# Reshaping a minibinder for an EscG/YscG/SsaH co-chaperone

The target is an EscG/YscG/SsaH family type III secretion system needle protein co-chaperone from Enterobacteriaceae.

Target sequence: MKSDISASKIIIWAGVAAANHKLPQYALNILPALPQLLTNEEDIAHIEFIILYGLNRKDEAMEKIAPFIEFETSKFLLNLAHRSTQ

Starting binder sequence: SLSREEKIKIKTEEYFEILKDLLKKIGIELDEEKEKYLYKIARKIVESVFAGVPIKAKELKELAKKYLGDEPFTKSELAFFIISLAKDIDLQ

The predicted pose of the binder on its target:
Amino acid sequence: MKSDISASKIIIWAGVAAANHKLPQYALNILPALPQLLTNEEDIAHIEFIILYGLNRKDEAMEKIAPFIEFETSKFLLNLAHRSTQ
Amino acid sequence: SLSREEKIKIKTEEYFEILKDLLKKIGIELDEEKEKYLYKIARKIVESVFAGVPIKAKELKELAKKYLGDEPFTKSELAFFIISLAKDIDLQ
């Protein structure tokens, strides 16, 4: 069984879904829990970026990812975000 | 007027349906036990919001042991997951 669903994945998915579906309080409630779900600082920052950007809190999203801009995933996310600002 | 418990139940059911729909969009189908866990996650998140406190991820992980695996992400899985999430929120 490849890629079983884990609690960490479901909780992170719930936060992103909330950001996308007019549930900002649910999304914001999940952000402080991310260090309990992930250990790498850059991975935490990437998920924070996705959630904050989905809430249209772009300046905060940029602050979270700024220390990690050299990571390929960060470059990918920034590229997508720049295309969507039109 | 609705009680707090009734409001929580209504919001939980709404959030649960949103979560199920999004999992289906990424090709994840849940059996009955995993759906029960998803509902409990939705309920705990809604309760935390109504209480004004952060979610307790530790509690939700302990519930997972009954219904789901709690395997850590590999780096490849996490990268793919992040990319999938980015596309879902329509950054592009």

Every structure and binding effect described here is a computed prediction, not a measurement.

## 1. Isoleucine in place of Tyr15, serine in place of Gln92

In the binder's first helix, Tyr15 hydrogen-bonds to the backbone of target Ala14 and rests against Ala14, Ala18, Leu23 and Tyr26. The binder's terminal Gln92 grazes target Arg83 and Ser84. Predicted binding stays about the same, and the starting design is retained. Ile15 keeps only target Tyr26, while Ser92 meets target Ser84. New contacts elsewhere may offset the lost ring.

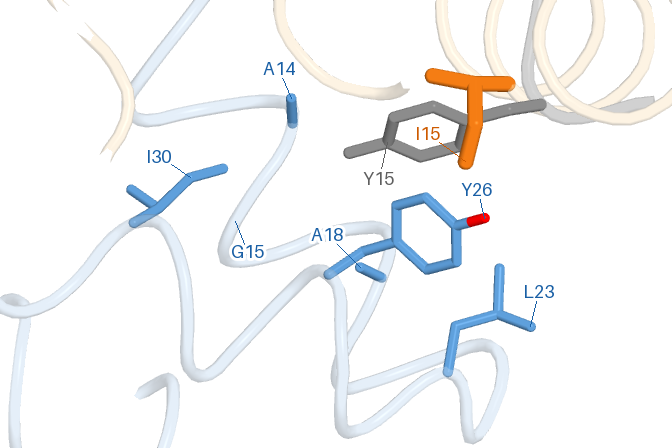
Isoleucine (orange) replaces binder Tyr15 (gray) near target Ala14, Leu23 and Tyr26 (blue). These views use one predicted model apiece and draw its polar contacts as dashes; the text counts only contacts that most of the models share.

## 2. Methionine in place of Val49, leucine in place of Phe81

Val49, in helix 2, touches target Gln25, Tyr26 and Asn29. Phe81, in helix 4, lies against target Lys9, Ile12 and Trp13. The substitutions are predicted to worsen binding and are dropped. The mutant cannot be placed reliably on the target, perhaps because leucine covers less surface than the ring.

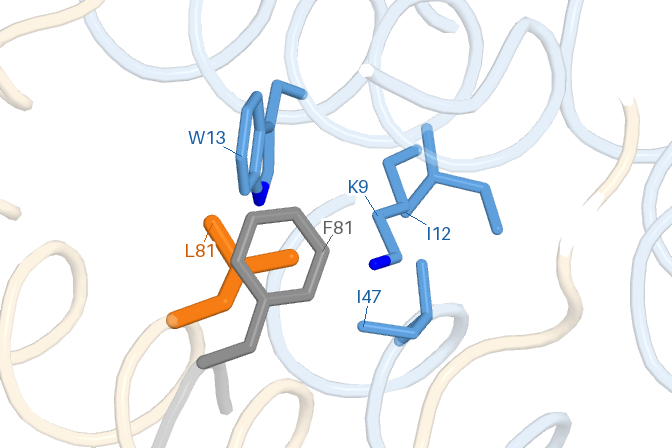
Leucine replaces binder Phe81 near target Lys9, Ile12 and Trp13.

## 3. Valine in place of Ile55, phenylalanine in place of Ala86

Loop residue Ile55 touches target Asn29 and Ile30, while Ala86, in helix 4, hardly reaches target Ile50, Leu77 and Leu80. This pair yields a firmer predicted grip and becomes the best design so far. Val55 forms a backbone-to-backbone hydrogen bond with target Asn29, and Phe86 reaches target Tyr53 and Ser84. The ring plausibly fills space that alanine leaves empty, though either substitution could contribute.

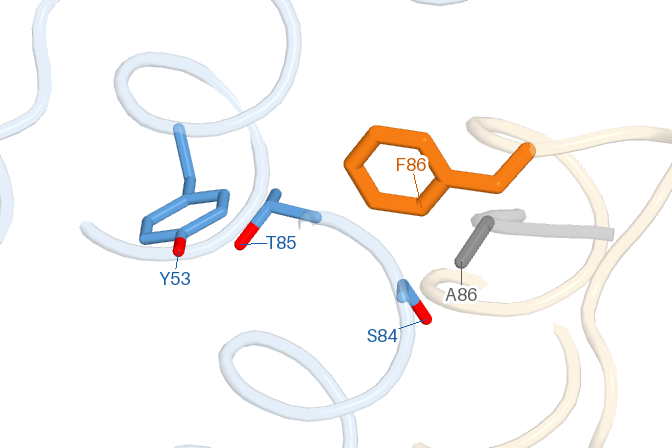
Phenylalanine replaces binder Ala86 near target Tyr53 and Ser84, with the old binder overlaid on the new pose.

## 4. Alanine in place of Ser84, glutamate in place of Leu85

In binder helix 4, Ser84 skims target Asn20 and Leu85 contacts target Ile50. Predicted affinity is lower than for the best design so far, so neither substitution stays. Glu85 hydrogen-bonds to target Asn20 but also lies against target Val16. That bond may not repay the cost of moving a charge from water onto a greasy surface.

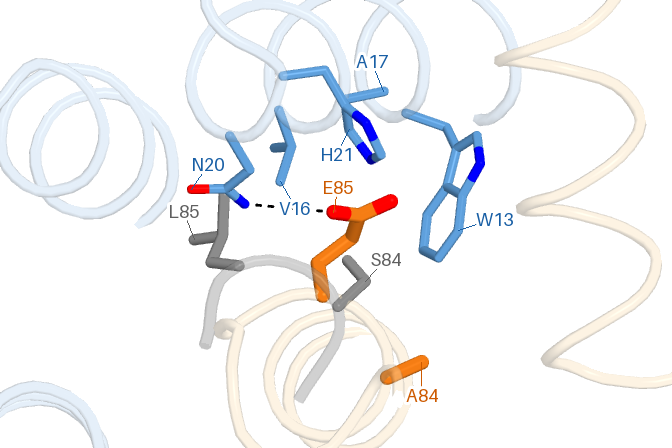
Alanine and glutamate replace binder Ser84 and Leu85 near target Trp13, Val16 and Asn20, with the old binder overlaid on the new pose.

## 5. Asparagine in place of Ile18, histidine in place of Ser84

Ile18, in helix 1, leans on target His21, and binder Ser84 brushes target Asn20. The modelled grip is much looser than before, and the mutant is discarded. No dependable arrangement emerges, so lost hydrophobic contact and crowding by histidine are only possibilities.

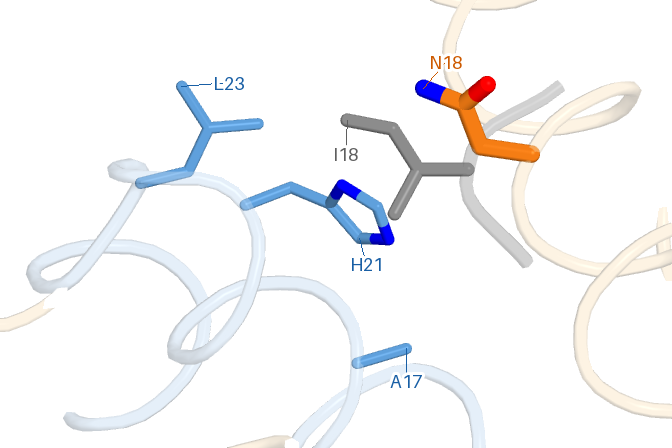
Asparagine replaces binder Ile18 near target Ala17, His21 and Leu23.

## 6. Methionine in place of Tyr15, alanine in place of Leu19, threonine in place of Leu78

Binder Tyr15 and Leu19 both cover target Ala14. Leu78, in helix 4, lightly touches target His46, Ile47, Ile50 and Thr73. Binding is predicted to deteriorate sharply, and all three are dropped. The complex is uncertain, but shrinking several hydrophobic side chains probably removes too much packing.

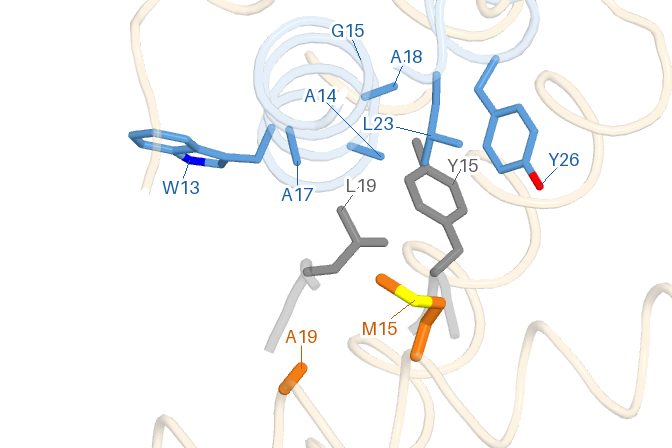
Methionine and alanine replace binder Tyr15 and Leu19 near target Ala14 and Tyr26, with the mutant overlaid on the earlier pose.

## 7. Isoleucine in place of Val46, alanine in place of Leu91

Val46, in helix 2, meets target Tyr26, while Leu91, ending helix 4, has no lasting target contact. These substitutions are expected to weaken binding and are left behind. Ile46 still meets target Tyr26 and Ala91 stays clear, so the contacts do not explain the loss.

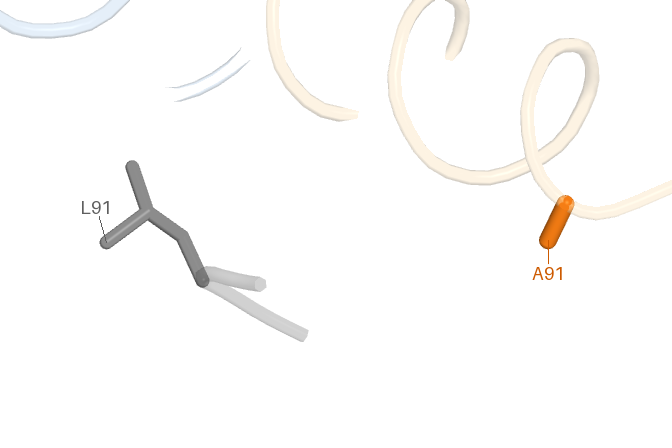
Alanine replaces binder Leu91 with no target residue nearby, the old binder overlaid on the new pose.

## 8. Isoleucine in place of Leu23, tryptophan in place of Phe73

Binder Leu23, in helix 1, touches target Trp13, and loop residue Phe73 sits against target Lys9, Ile12 and Leu38. The mutant is predicted to grip less firmly and is set aside. Ile23 keeps its partner, while Trp73 trades target Leu38 for Ile47. The larger ring may fit poorly, or isoleucine's branching may suit the helix less.

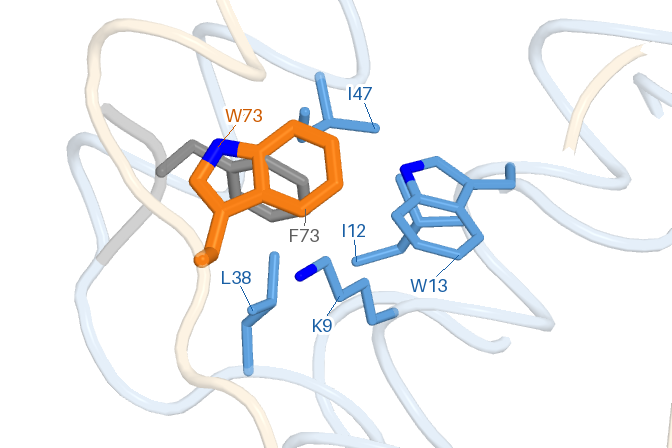
Tryptophan replaces binder Phe73 near target Lys9, Ile12, Leu38 and Ile47.

## 9. Valine in place of Ile28, phenylalanine in place of Ile82

Loop residue Ile28 contacts target Ile5 and Trp13, and Ile82, in helix 4, contacts target Ile50 and Leu77. Computed affinity is much higher, making this the best design so far. Phe82 keeps both partners and adds target Tyr53, Leu80, Ala81 and Ser84, whereas Val28 retains only target Ile5. The ring's wider coverage may help in this pose, although neither substitution is tested alone.

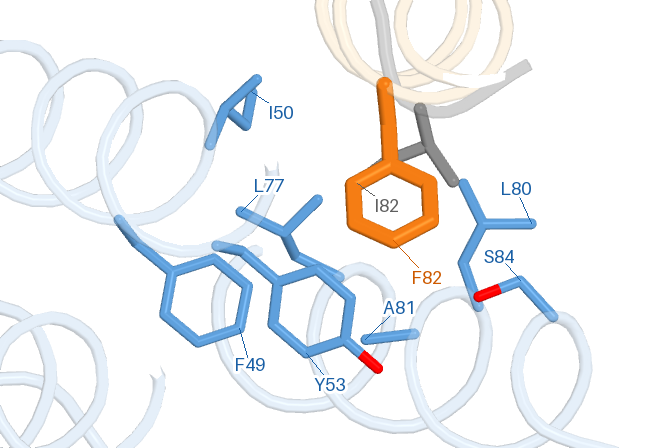
Phenylalanine replaces binder Ile82 among target Ile50, Tyr53, Leu77 and Leu80.

## 10. Serine in place of Ile18, glutamine in place of Leu23

Binder Ile18 and Leu23 rest on target His21 and Trp13, respectively. The predicted grip is far looser, and the pair is dropped. Ser18 still reaches the histidine, but Gln23 only skims the tryptophan. Polar side chains probably make poorer covers for these flat rings.

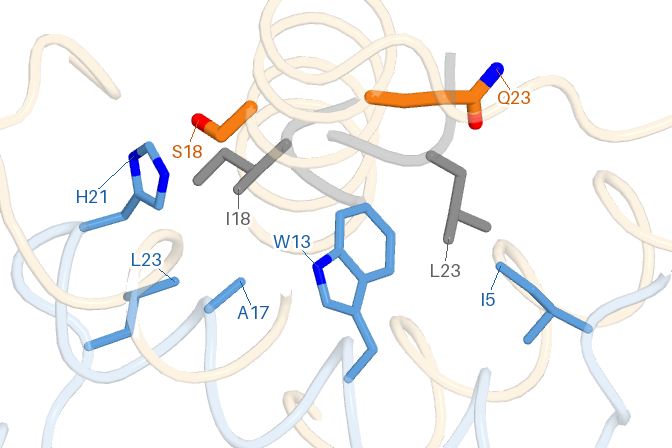
Serine and glutamine replace binder Ile18 and Leu23 near target His21 and Trp13.

## 11. Methionine in place of Glu71, glutamine in place of Glu77

Loop residue Glu71 grazes target Lys9 and Asp43, and Glu77, in helix 4, forms a salt bridge with that lysine. Modelled binding deteriorates greatly, so both glutamates stay. The mutant has no trustworthy placement, but removing both negative charges likely sacrifices attraction to target Lys9.

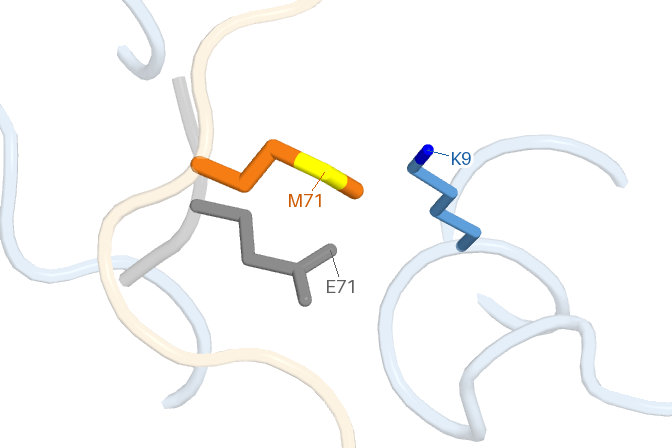
Methionine replaces binder Glu71 near target Lys9.

## 12. Isoleucine in place of Tyr15, phenylalanine in place of Lys75

Tyr15 spans target Ala14, Ala18, Leu23 and Tyr26, while loop residue Lys75 lies along target Thr73 and Phe76. The substitutions make predicted binding far worse and are discarded, with no reliable complex to inspect. Mutant 1 tolerates Ile15, so suspicion falls on Phe75, though the surrounding design has since changed.

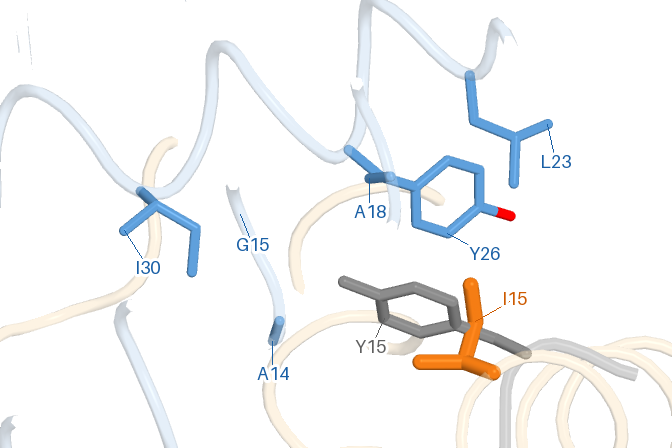
Isoleucine replaces binder Tyr15 near target Ala14, Ala18 and Tyr26.

## 13. Phenylalanine in place of Leu38, leucine in place of Phe86

Binder Leu38, in helix 2, just reaches target Ile10, and Phe86 contacts target Tyr53 and Ser84. This mutant is expected to grip far less firmly and is not kept. Phe38 settles against target Ile10 and Leu86 keeps the ring's partners. However, Tyr15 loses target Leu23 and Phe82 loses target Ser84, suggesting that packing is disturbed elsewhere.

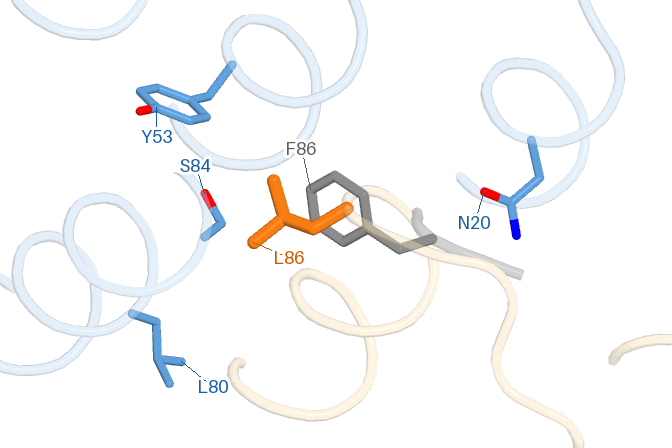
Leucine replaces binder Phe86 near target Tyr53, Leu80 and Ser84.

## 14. Methionine in place of Tyr15, leucines in place of Val55 and Lys87

Tyr15 covers the patch around target Ala14, Val55 bonds to target Asn29, and Lys87, in helix 4, brushes target Asn20. Predicted affinity is much lower, and the mutant is dropped. Its placement is too uncertain to reveal a cause. Met15 also appears in mutant 6, but never alone.

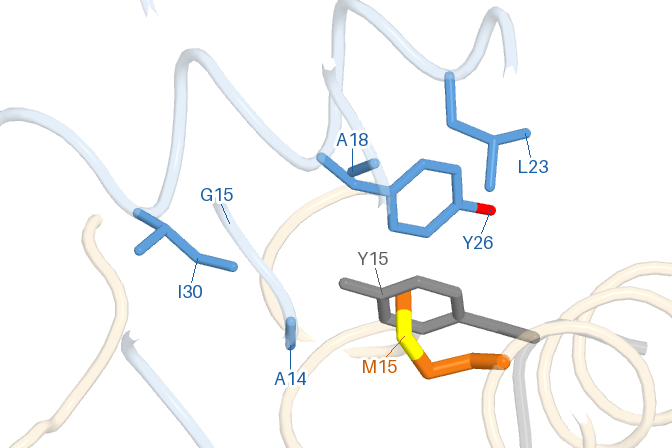
Methionine replaces binder Tyr15 near target Ala14, Leu23 and Tyr26.

## 15. Isoleucine in place of Tyr67, alanine in place of Asp90

Neither Tyr67, in helix 3, nor Asp90, in helix 4, touches the target consistently. The computed grip is tighter than before, giving a new best design so far. The binder shifts, bringing its Ala64, Ile67 and Leu68 onto target Ile10, while Ala90 grazes target Ser84. Phe82 moves toward target His46 and Ile47, and Phe86 takes over the patch around target Leu77 and Leu80. This repacking probably outweighs the contacts lost elsewhere.

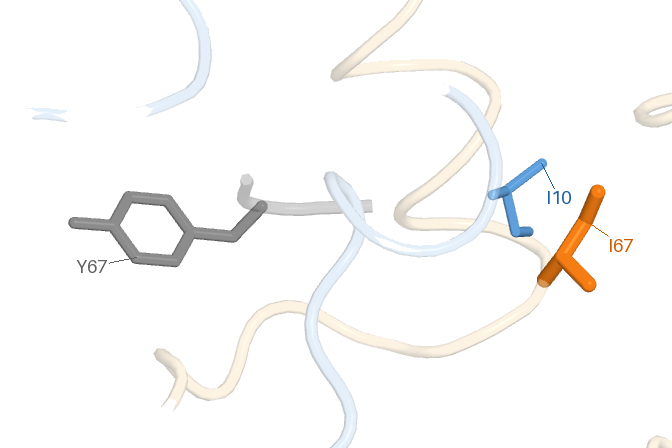
Isoleucine replaces binder Tyr67 near target Ile10, with the old binder overlaid on the new pose.

## 16. Phenylalanine in place of Val53, lysine in place of Phe81

Loop residue Val53 hydrogen-bonds through its backbone to target Asn29, and Phe81 covers target Lys9, Ile12 and Trp13. Binding is predicted to fall steeply, and neither substitution is kept. Phe53 preserves the bond, but Lys81 finds no stable partner. A positive charge likely suits this greasy, lysine-edged patch poorly.

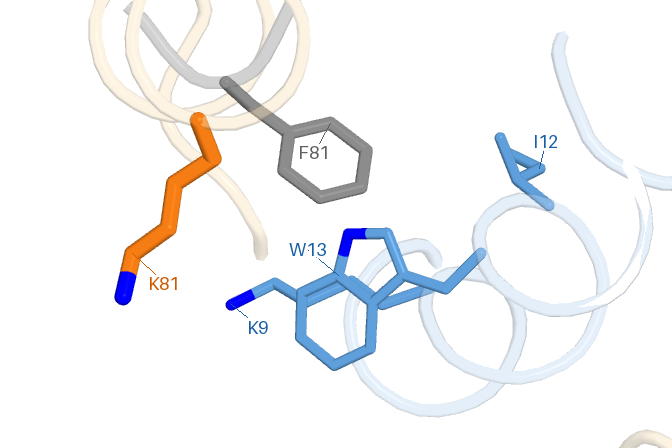
Lysine replaces binder Phe81 near target Lys9, Ile12 and Trp13.

## 17. Methionine in place of Leu38, glutamate in place of Val49

Binder Leu38 skims target Ile10, and Val49 touches target Gln25 and Tyr26. The pair worsens modelled binding and is dropped. Both new side chains contact those same partners, but binder Ser48 and Val53 lose their backbone hydrogen bonds to target Asn29. The nearby glutamate may unsettle that network.

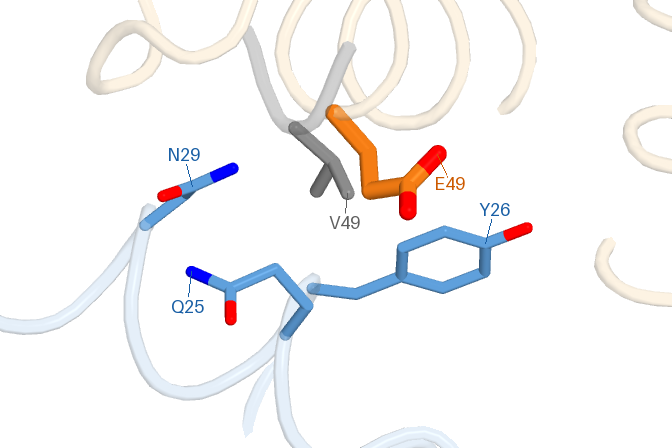
Glutamate replaces binder Val49 near target Gln25, Tyr26 and Asn29.

## 18. Isoleucines in place of Val49 and Phe86

Val49 meets target Gln25 and Tyr26, while Phe86 now nestles among target Phe49, Ile50, Tyr53, Leu77, Leu80 and Ala81. The resulting binder is predicted to hold far less firmly and is discarded. Ile49 keeps valine's contacts, but Ile86 reaches only target Leu80 and Ser84, and Phe81 loses target Lys9 and Ile12. Isoleucine seems too short to replace the ring.

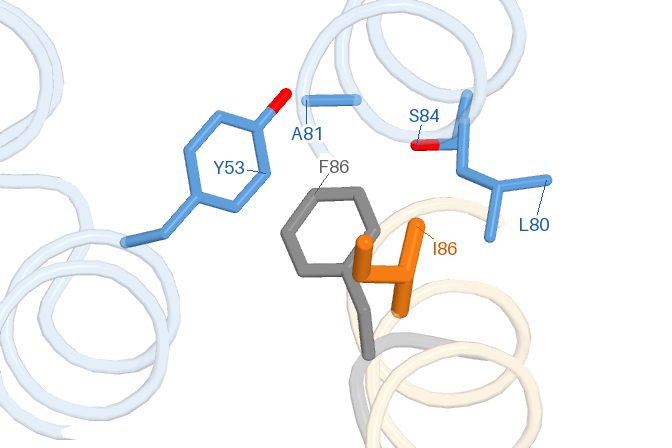
Isoleucine replaces binder Phe86 near target Tyr53, Leu80 and Ser84, with the old binder overlaid on the new pose.

## 19. Phenylalanine in place of Tyr15, isoleucine in place of Phe82, methionine in place of Ile83

Tyr15 hydrogen-bonds to target Ala14. Phe82 contacts target Asp43, His46, Ile47, Ile50 and Thr73, and neighboring Ile83 touches target Phe76. Predicted affinity is higher, and all three are kept. Phe15 preserves the ring's packing without the hydrogen bond, Ile82 retains target Asp43, His46 and Ile47, and Met83 keeps its partner. Binder Lys61 and Phe73 gain hydrogen bonds to the target's backbone. A ring at position 82 may be dispensable now that Phe86 fills its former site.

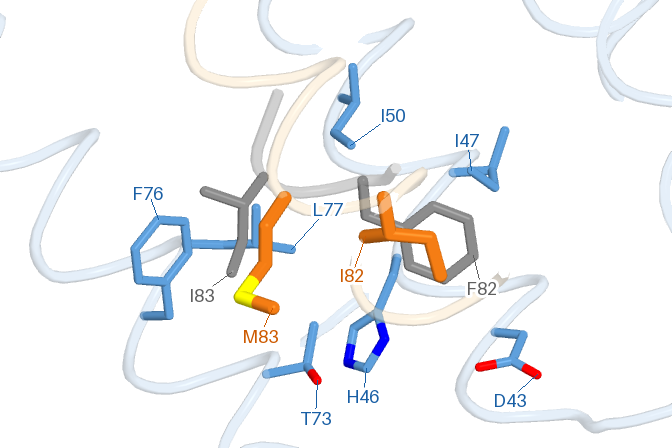
Isoleucine and methionine replace binder Phe82 and Ile83 near target Asp43, His46, Ile47 and Phe76.

## What this target wants

Mutant 19 is the best design overall, with a confidently modelled interface and far better predicted binding than the start. It carries Phe15, Val28, Val55, Ile67, Met83, Phe86 and Ala90.

Final binder sequence: SLSREEKIKIKTEEFFEILKDLLKKIGVELDEEKEKYLYKIARKIVESVFAGVPVKAKELKELAKKILGDEPFTKSELAFFIMSLFKDIALQ

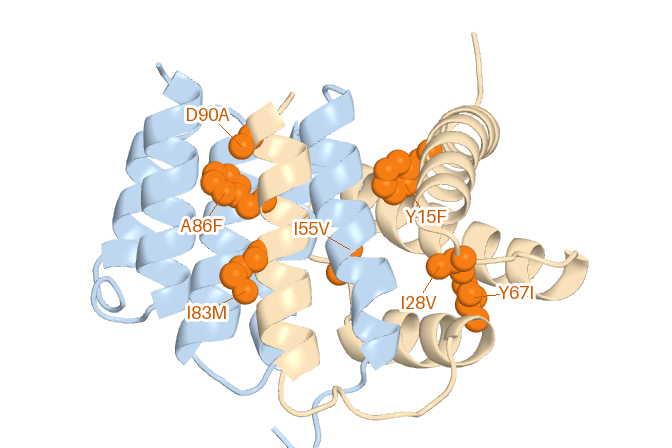
The final complex shows the target in pale blue, the binder in pale orange, and side chains that differ from the start as orange spheres.

Because the substitutions come in groups, single-position preferences remain inferences. The predictions favor aromatic rings at binder position 81, against target Lys9, Ile12 and Trp13, and at 86, among target Ile50, Tyr53 and Leu80. Binder position 15 accepts tyrosine or phenylalanine, while the preferred hydrophobic size at 82 seems to depend on the pose.

They also favor nonpolar side chains at binder positions 18, 23, 67 and 85, covering target His21, Trp13, Ile10 and Ile50. The polar contacts to preserve are binder Glu77's salt bridge with target Lys9 and the backbone hydrogen bonds from binder positions 48, 53 and 55 to target Asn29.

The predictions argue against charges at binder positions 49, 81 and 85, polar residues at 18 and 23, smaller replacements for Phe81 or Phe86, and neutralizing Glu71 and Glu77 together.